Student: What is the target, and where does the binder sit?

Tutor: It is a PARP catalytic domain-containing protein from Entotheonella. A 64-residue minibinder covers a hydrophobic patch formed by a helix and a loop, and reaches into a more polar region beside it. All structures and binding effects here are computed, with nothing measured in an assay.

Student: The target sequence is: MILFHGTDLDSALDILNNGLDATKLIAFQLNRPTQLGMGWYAACDAEVAWFFASLAPGNTGRGYTVIEINIPEPILQQLIASRFALRHTIANVPFRAQQYWFDVAAFVTLNTHAAFRPHTRQEPSHE

The starting binder is: SMSLEEFKEVVRIVKKARDEGEPPTEEDRKLLKEIVRRNPGYTLEEVLSMADDFIEIARSEYFQ

What does S60→A + F63→G do?

Tutor: It is predicted to boost binding, and this candidate becomes the parent sequence, on which later mutations are made. Binder A60 still rests against target R32 and P33 and adds a backbone hydrogen bond to Q29. G63, like the phenylalanine it replaces, only grazes the target. Binder E61 and Q64 gain hydrogen bonds to target Q99 and H5, respectively. Flexible glycine may let the tail settle differently, but the credit belongs to the pair.

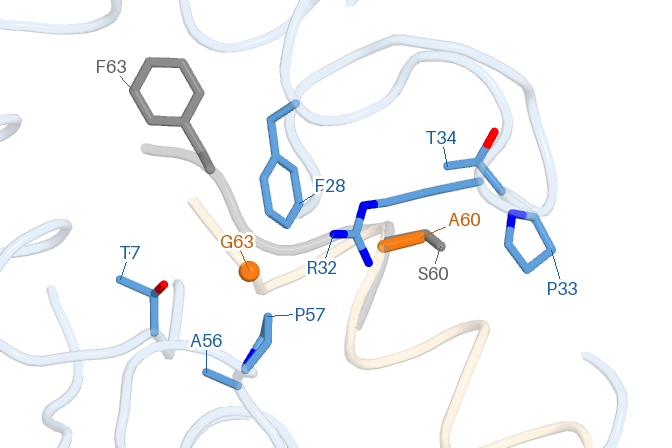
S60→A + F63→G near target F28, R32, P33 and P57, with the old binder laid onto the new pose, old side chains gray, new ones orange and target residues blue. Here and below, any dashes link polar atoms that lie close in one sampled model; some don't hold up in repeat predictions, and the text doesn't count them.

Student: What about K8→E + Y42→F?

Tutor: That candidate is inferior by the score. Binder position 8 stays against target F51, and position 42 against P94. Glutamate removes a positive charge near target R121, which looks helpful, but binder R59 loses its hydrogen bond to the target L55 backbone. The contacts give no clear cause.

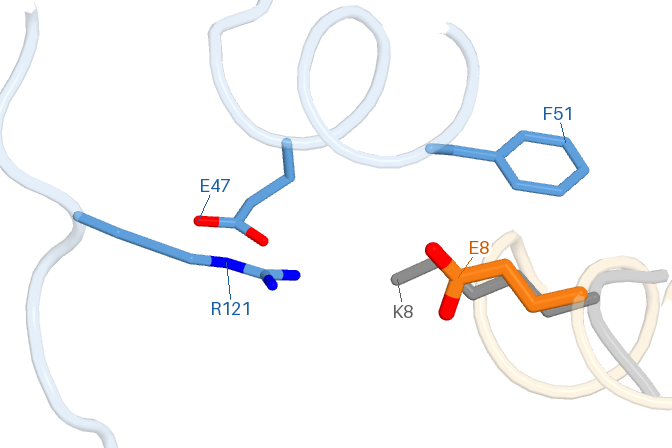
K8→E beside target E47, F51 and R121.

Student: And S1→T + G63→A?

Tutor: The pair is predicted to diminish binding. Binder position 1 skims target P94 either way, while A63 now leans on target F28 and P57. Added contact need not help: the tail may depend on a backbone shape that glycine adopts more easily.

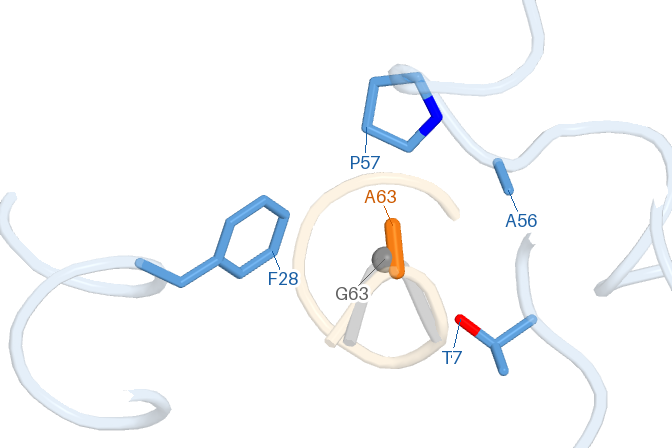
G63→A among target T7, F28, A56 and P57.

Student: How does S1→R + V11→I fare?

Tutor: By the score, it is inferior. Binder R1 hardly reaches target P94, and I11 meets target F51 and L55 just as valine does. The extra carbon might fit less comfortably, but the unchanged contacts leave the result unexplained.

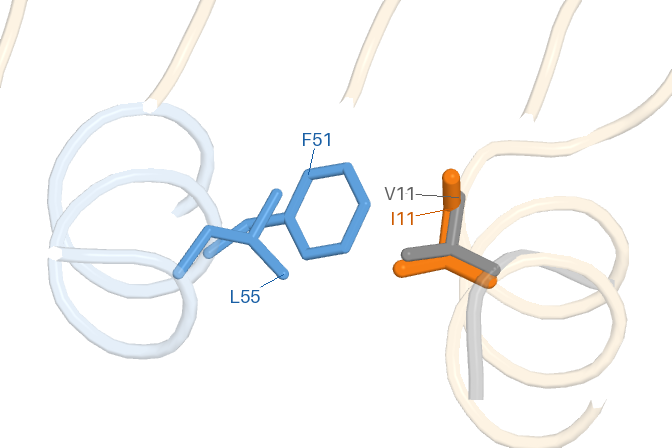
V11→I beside target F51 and L55.

Student: What happens with M50→Y + G63→M?

Tutor: This is predicted to diminish binding greatly. Binder M50 lies along target N92, V93 and P94, whereas tyrosine misses V93. Binder M63 presses on target F28 and P57, and R59 loses its bond to target L55. A rigid ring at 50, bulk at 63, or both could be responsible.

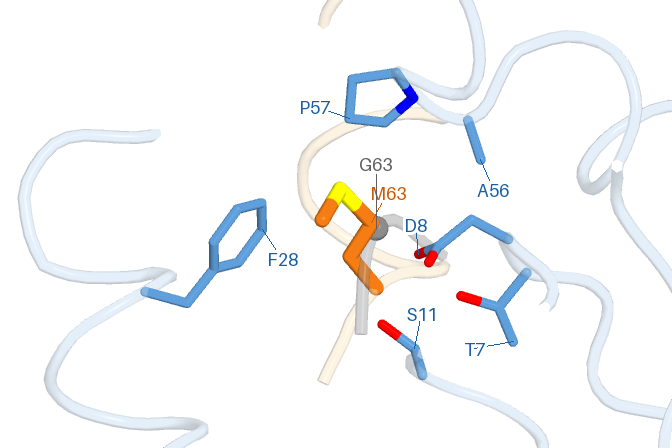
G63→M near target T7, F28, A56 and P57.

Student: And P24→A + M50→Y?

Tutor: It scores as inferior to the parent sequence. Binder position 24 has no lasting target contact in either form, and Y50 again misses target V93. Flexible methionine may follow this loop better, although removing a proline could also affect the binder's own shape.

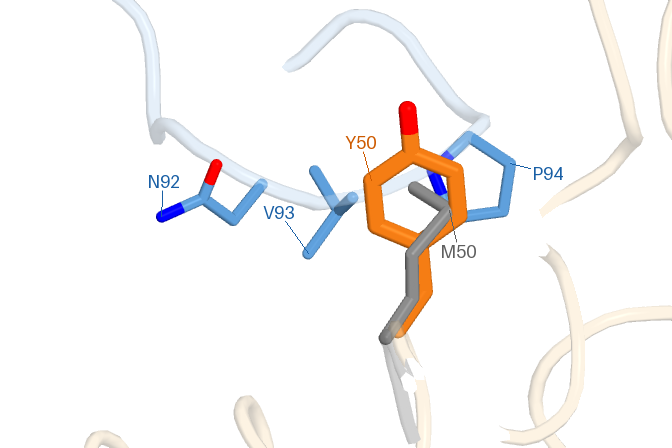
M50→Y beside target N92, V93 and P94.

Student: What comes of D53→N + Y62→A?

Tutor: It is predicted to boost binding greatly and becomes the new parent sequence. Binder Y62 contacts target H5, G6, Y41, A42 and F52 and hydrogen-bonds to T7, A43 and Q99, while alanine simply rests on A56. Some hydrogen bonds elsewhere disappear too, but binder I57 gains contact with target P33 and T34, and binder K8 forms a salt bridge with target E47. Perhaps the smaller residue lets the whole binder seat better. N53 only brushes target N92, yet it removes a negative charge, so neither mutation can take sole credit.

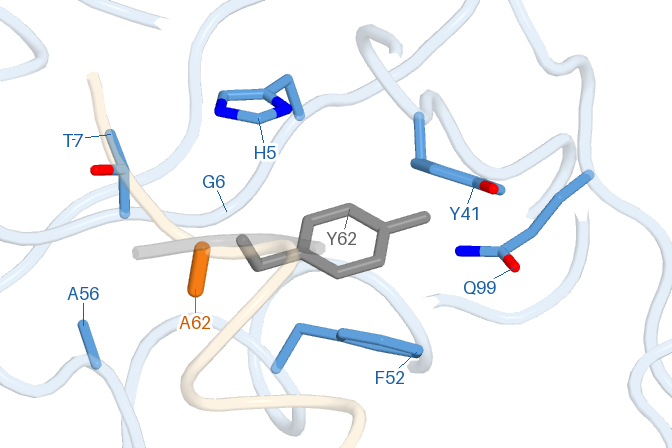
Y62→A among target H5, Y41, F52, A56 and Q99.

Student: How about M50→Y + I57→V?

Tutor: The score is essentially unchanged, so the parent sequence stays. Here binder Y50 keeps target V93, which fits the idea that covering this residue matters. The shorter V57 retains target Q35 but lets go of P33 and T34, and binder E61 loses its bond to the Q35 side chain, at no evident net cost.

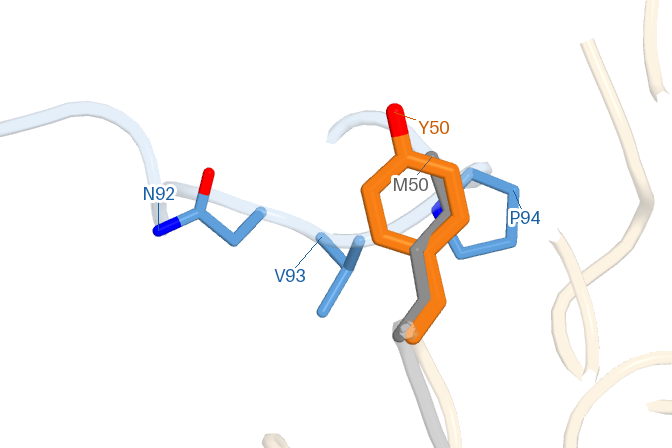
M50→Y with target N92, V93 and P94.

Student: What does K8→E + E61→H do?

Tutor: Predicted binding holds about level. Binder E8 gives up the salt bridge to target E47 but also ends the like-charge encounter with R121, effects that may offset each other. Binder H61 still sits against target T34, Q35, Y41 and F52, keeping the hydrogen bond to Q35's backbone while losing the one to its side chain.

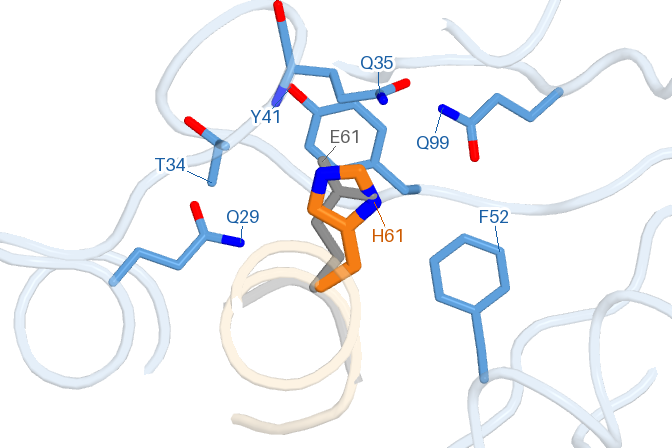
E61→H among target T34, Q35, Y41 and F52.

Student: And M2→Q + F54→R?

Tutor: That candidate is far inferior by the score. Binder F54 nestles among target F51, F52, L55 and V93, of which arginine keeps only F52. Putting a charge in such an oily place is probably costly. However, Q2 also loses methionine's packing and backbone hydrogen bond with target P94, so the blame may be shared.

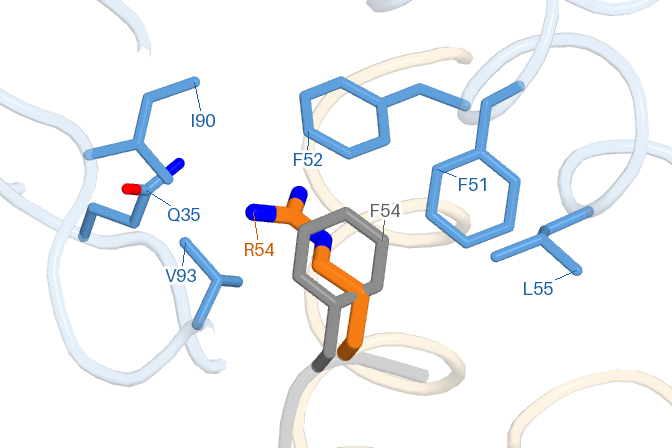
F54→R among target F51, F52, L55 and V93.

Student: What about K8→R + A62→I?

Tutor: Together they are predicted to diminish binding. Binder R8 keeps lysine's contacts. I62 reaches beyond target A56 to G6, T7 and F52, while binder I57 loses target P33 and T34, and binder E61 loses F52. As with tyrosine, bulk at 62 may displace its neighbours, despite new hydrogen bonds elsewhere.

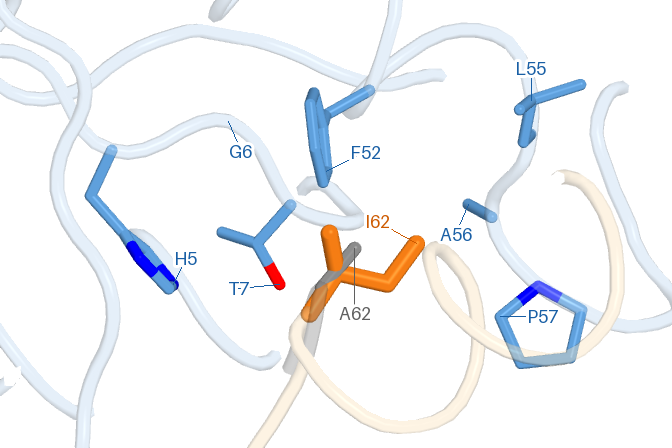
A62→I near target G6, T7, F52 and A56.

Student: How does K8→L + Q64→R compare?

Tutor: The score marks it as inferior. Binder L8 stays on target F51 but cannot pair with E47. R64 gains a salt bridge with target D14, yet leaves I15, L20 and D21 for L25 and F28. Binder I57 and R59 lose packing too, so the new charge pair may not repay the rearrangement.

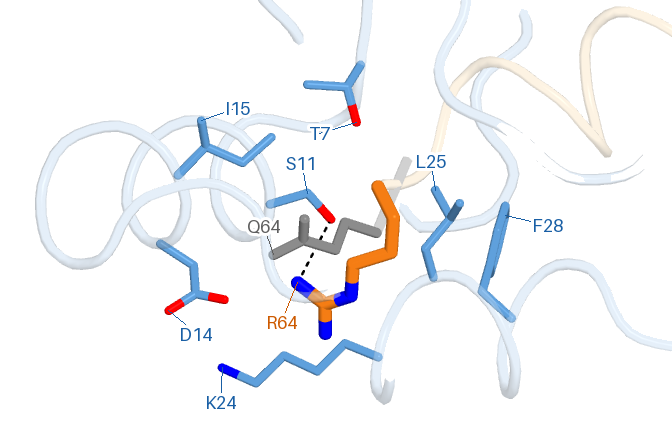
Q64→R near target S11, D14, K24, L25 and F28.

Student: And E56→K + Q64→G?

Tutor: No real change in binding is predicted. Binder position 56 only grazes target P33 with either charge. Glycine gives up Q64's hydrogen bonds to target S11, D14 and D21, along with its close packing. That suggests the terminal glutamine contributes less than its contacts imply, unless K56 compensates.

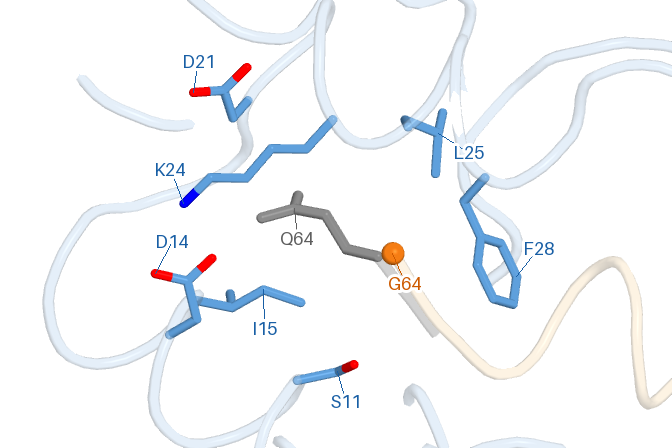
Q64→G near target S11, D14, D21 and K24.

Student: What happens with V11→I + I55→Y?

Tutor: Binding is predicted to diminish. Binder I11 keeps target F51 and L55. Binder Y55 and R59 both gain contact with target L55, while I57 slips off P33 and T34. Crowding around L55 is plausible, and both candidates carrying I11 fall behind, though it never appears alone.

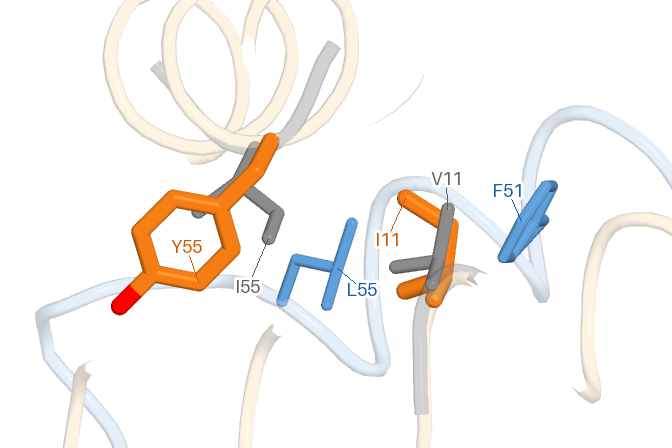
V11→I + I55→Y beside target F51 and L55.

Student: What about I55→V + E61→L?

Tutor: It comes out inferior by the score. Binder position 55 stays clear of the target. L61 still touches target T34, Y41 and F52, but its hydrocarbon side chain cannot hydrogen-bond to Q35, which is the likelier cause.

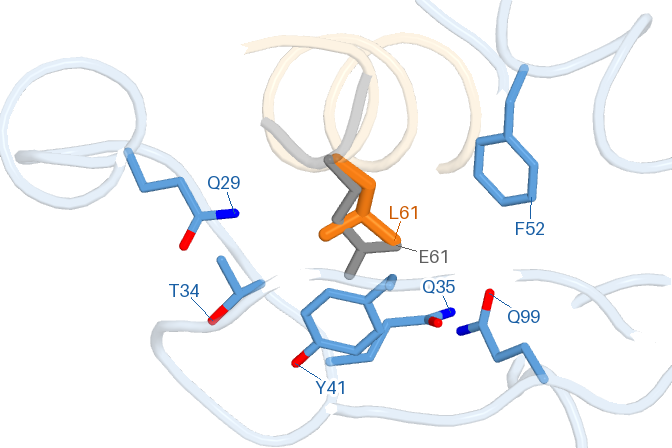
E61→L among target T34, Q35, Y41 and F52.

Student: And M2→F + E61→Y?

Tutor: It roughly ties with the parent sequence. Binder F2 rests on target P94 without the backbone hydrogen bond, and binder N53 gains a bond to target N92. Y61, like histidine and unlike leucine, preserves the bond to the target Q35 backbone, suggesting that this bond matters more than a negative charge.

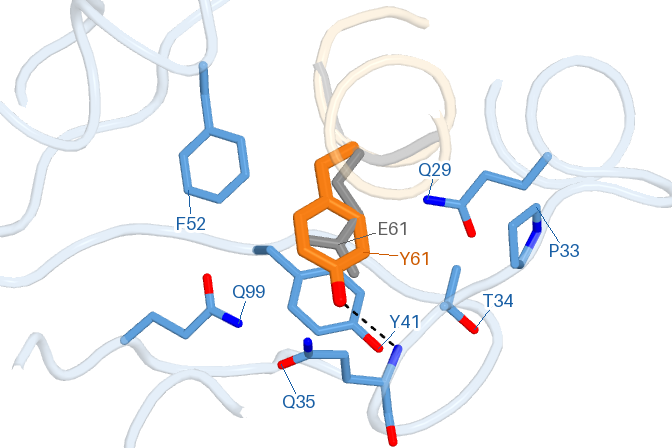
E61→Y among target T34, Q35, Y41 and F52.

Student: Which candidate is best overall?

Tutor: The one carrying D53→N + S60→A + Y62→A + F63→G. It is far superior to the start by the score, and its interface is predicted with confidence. Its sequence is: SMSLEEFKEVVRIVKKARDEGEPPTEEDRKLLKEIVRRNPGYTLEEVLSMADNFIEIARAEAGQ

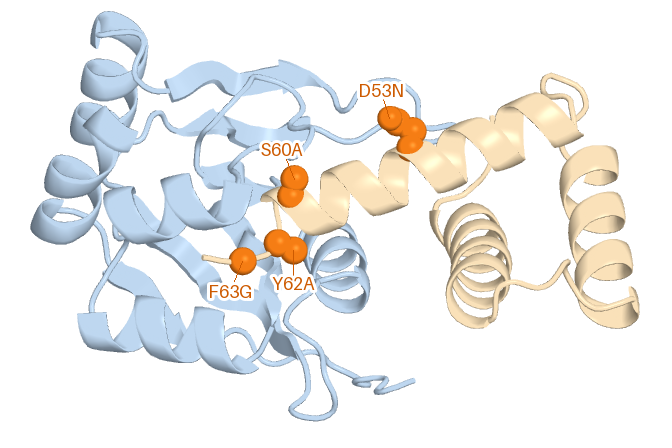
The final complex, with the target pale blue, the binder pale orange and side chains that differ from the start as orange spheres.

Student: So what does this target want from a binder?

Tutor: The predictions favor hydrophobic cover for target F51, F52, L55, V93 and P94, supplied by binder M2, L4, F7, V11, M50, F54 and A58. Beside that core, they favor a side chain at binder position 61 that can hydrogen-bond to the target Q35 backbone, flanked by small residues: alanine at 60 and 62, and glycine at 63. Binder K8 pairs with target E47 and Q64 makes polar contacts, though neither appears indispensable.

They disfavor a charge at binder position 54, extra bulk at 11, 62 or 63, leucine at 61, and a residue at 50 that loses target V93. Because the mutations all come in pairs, each of these single-position preferences remains an inference.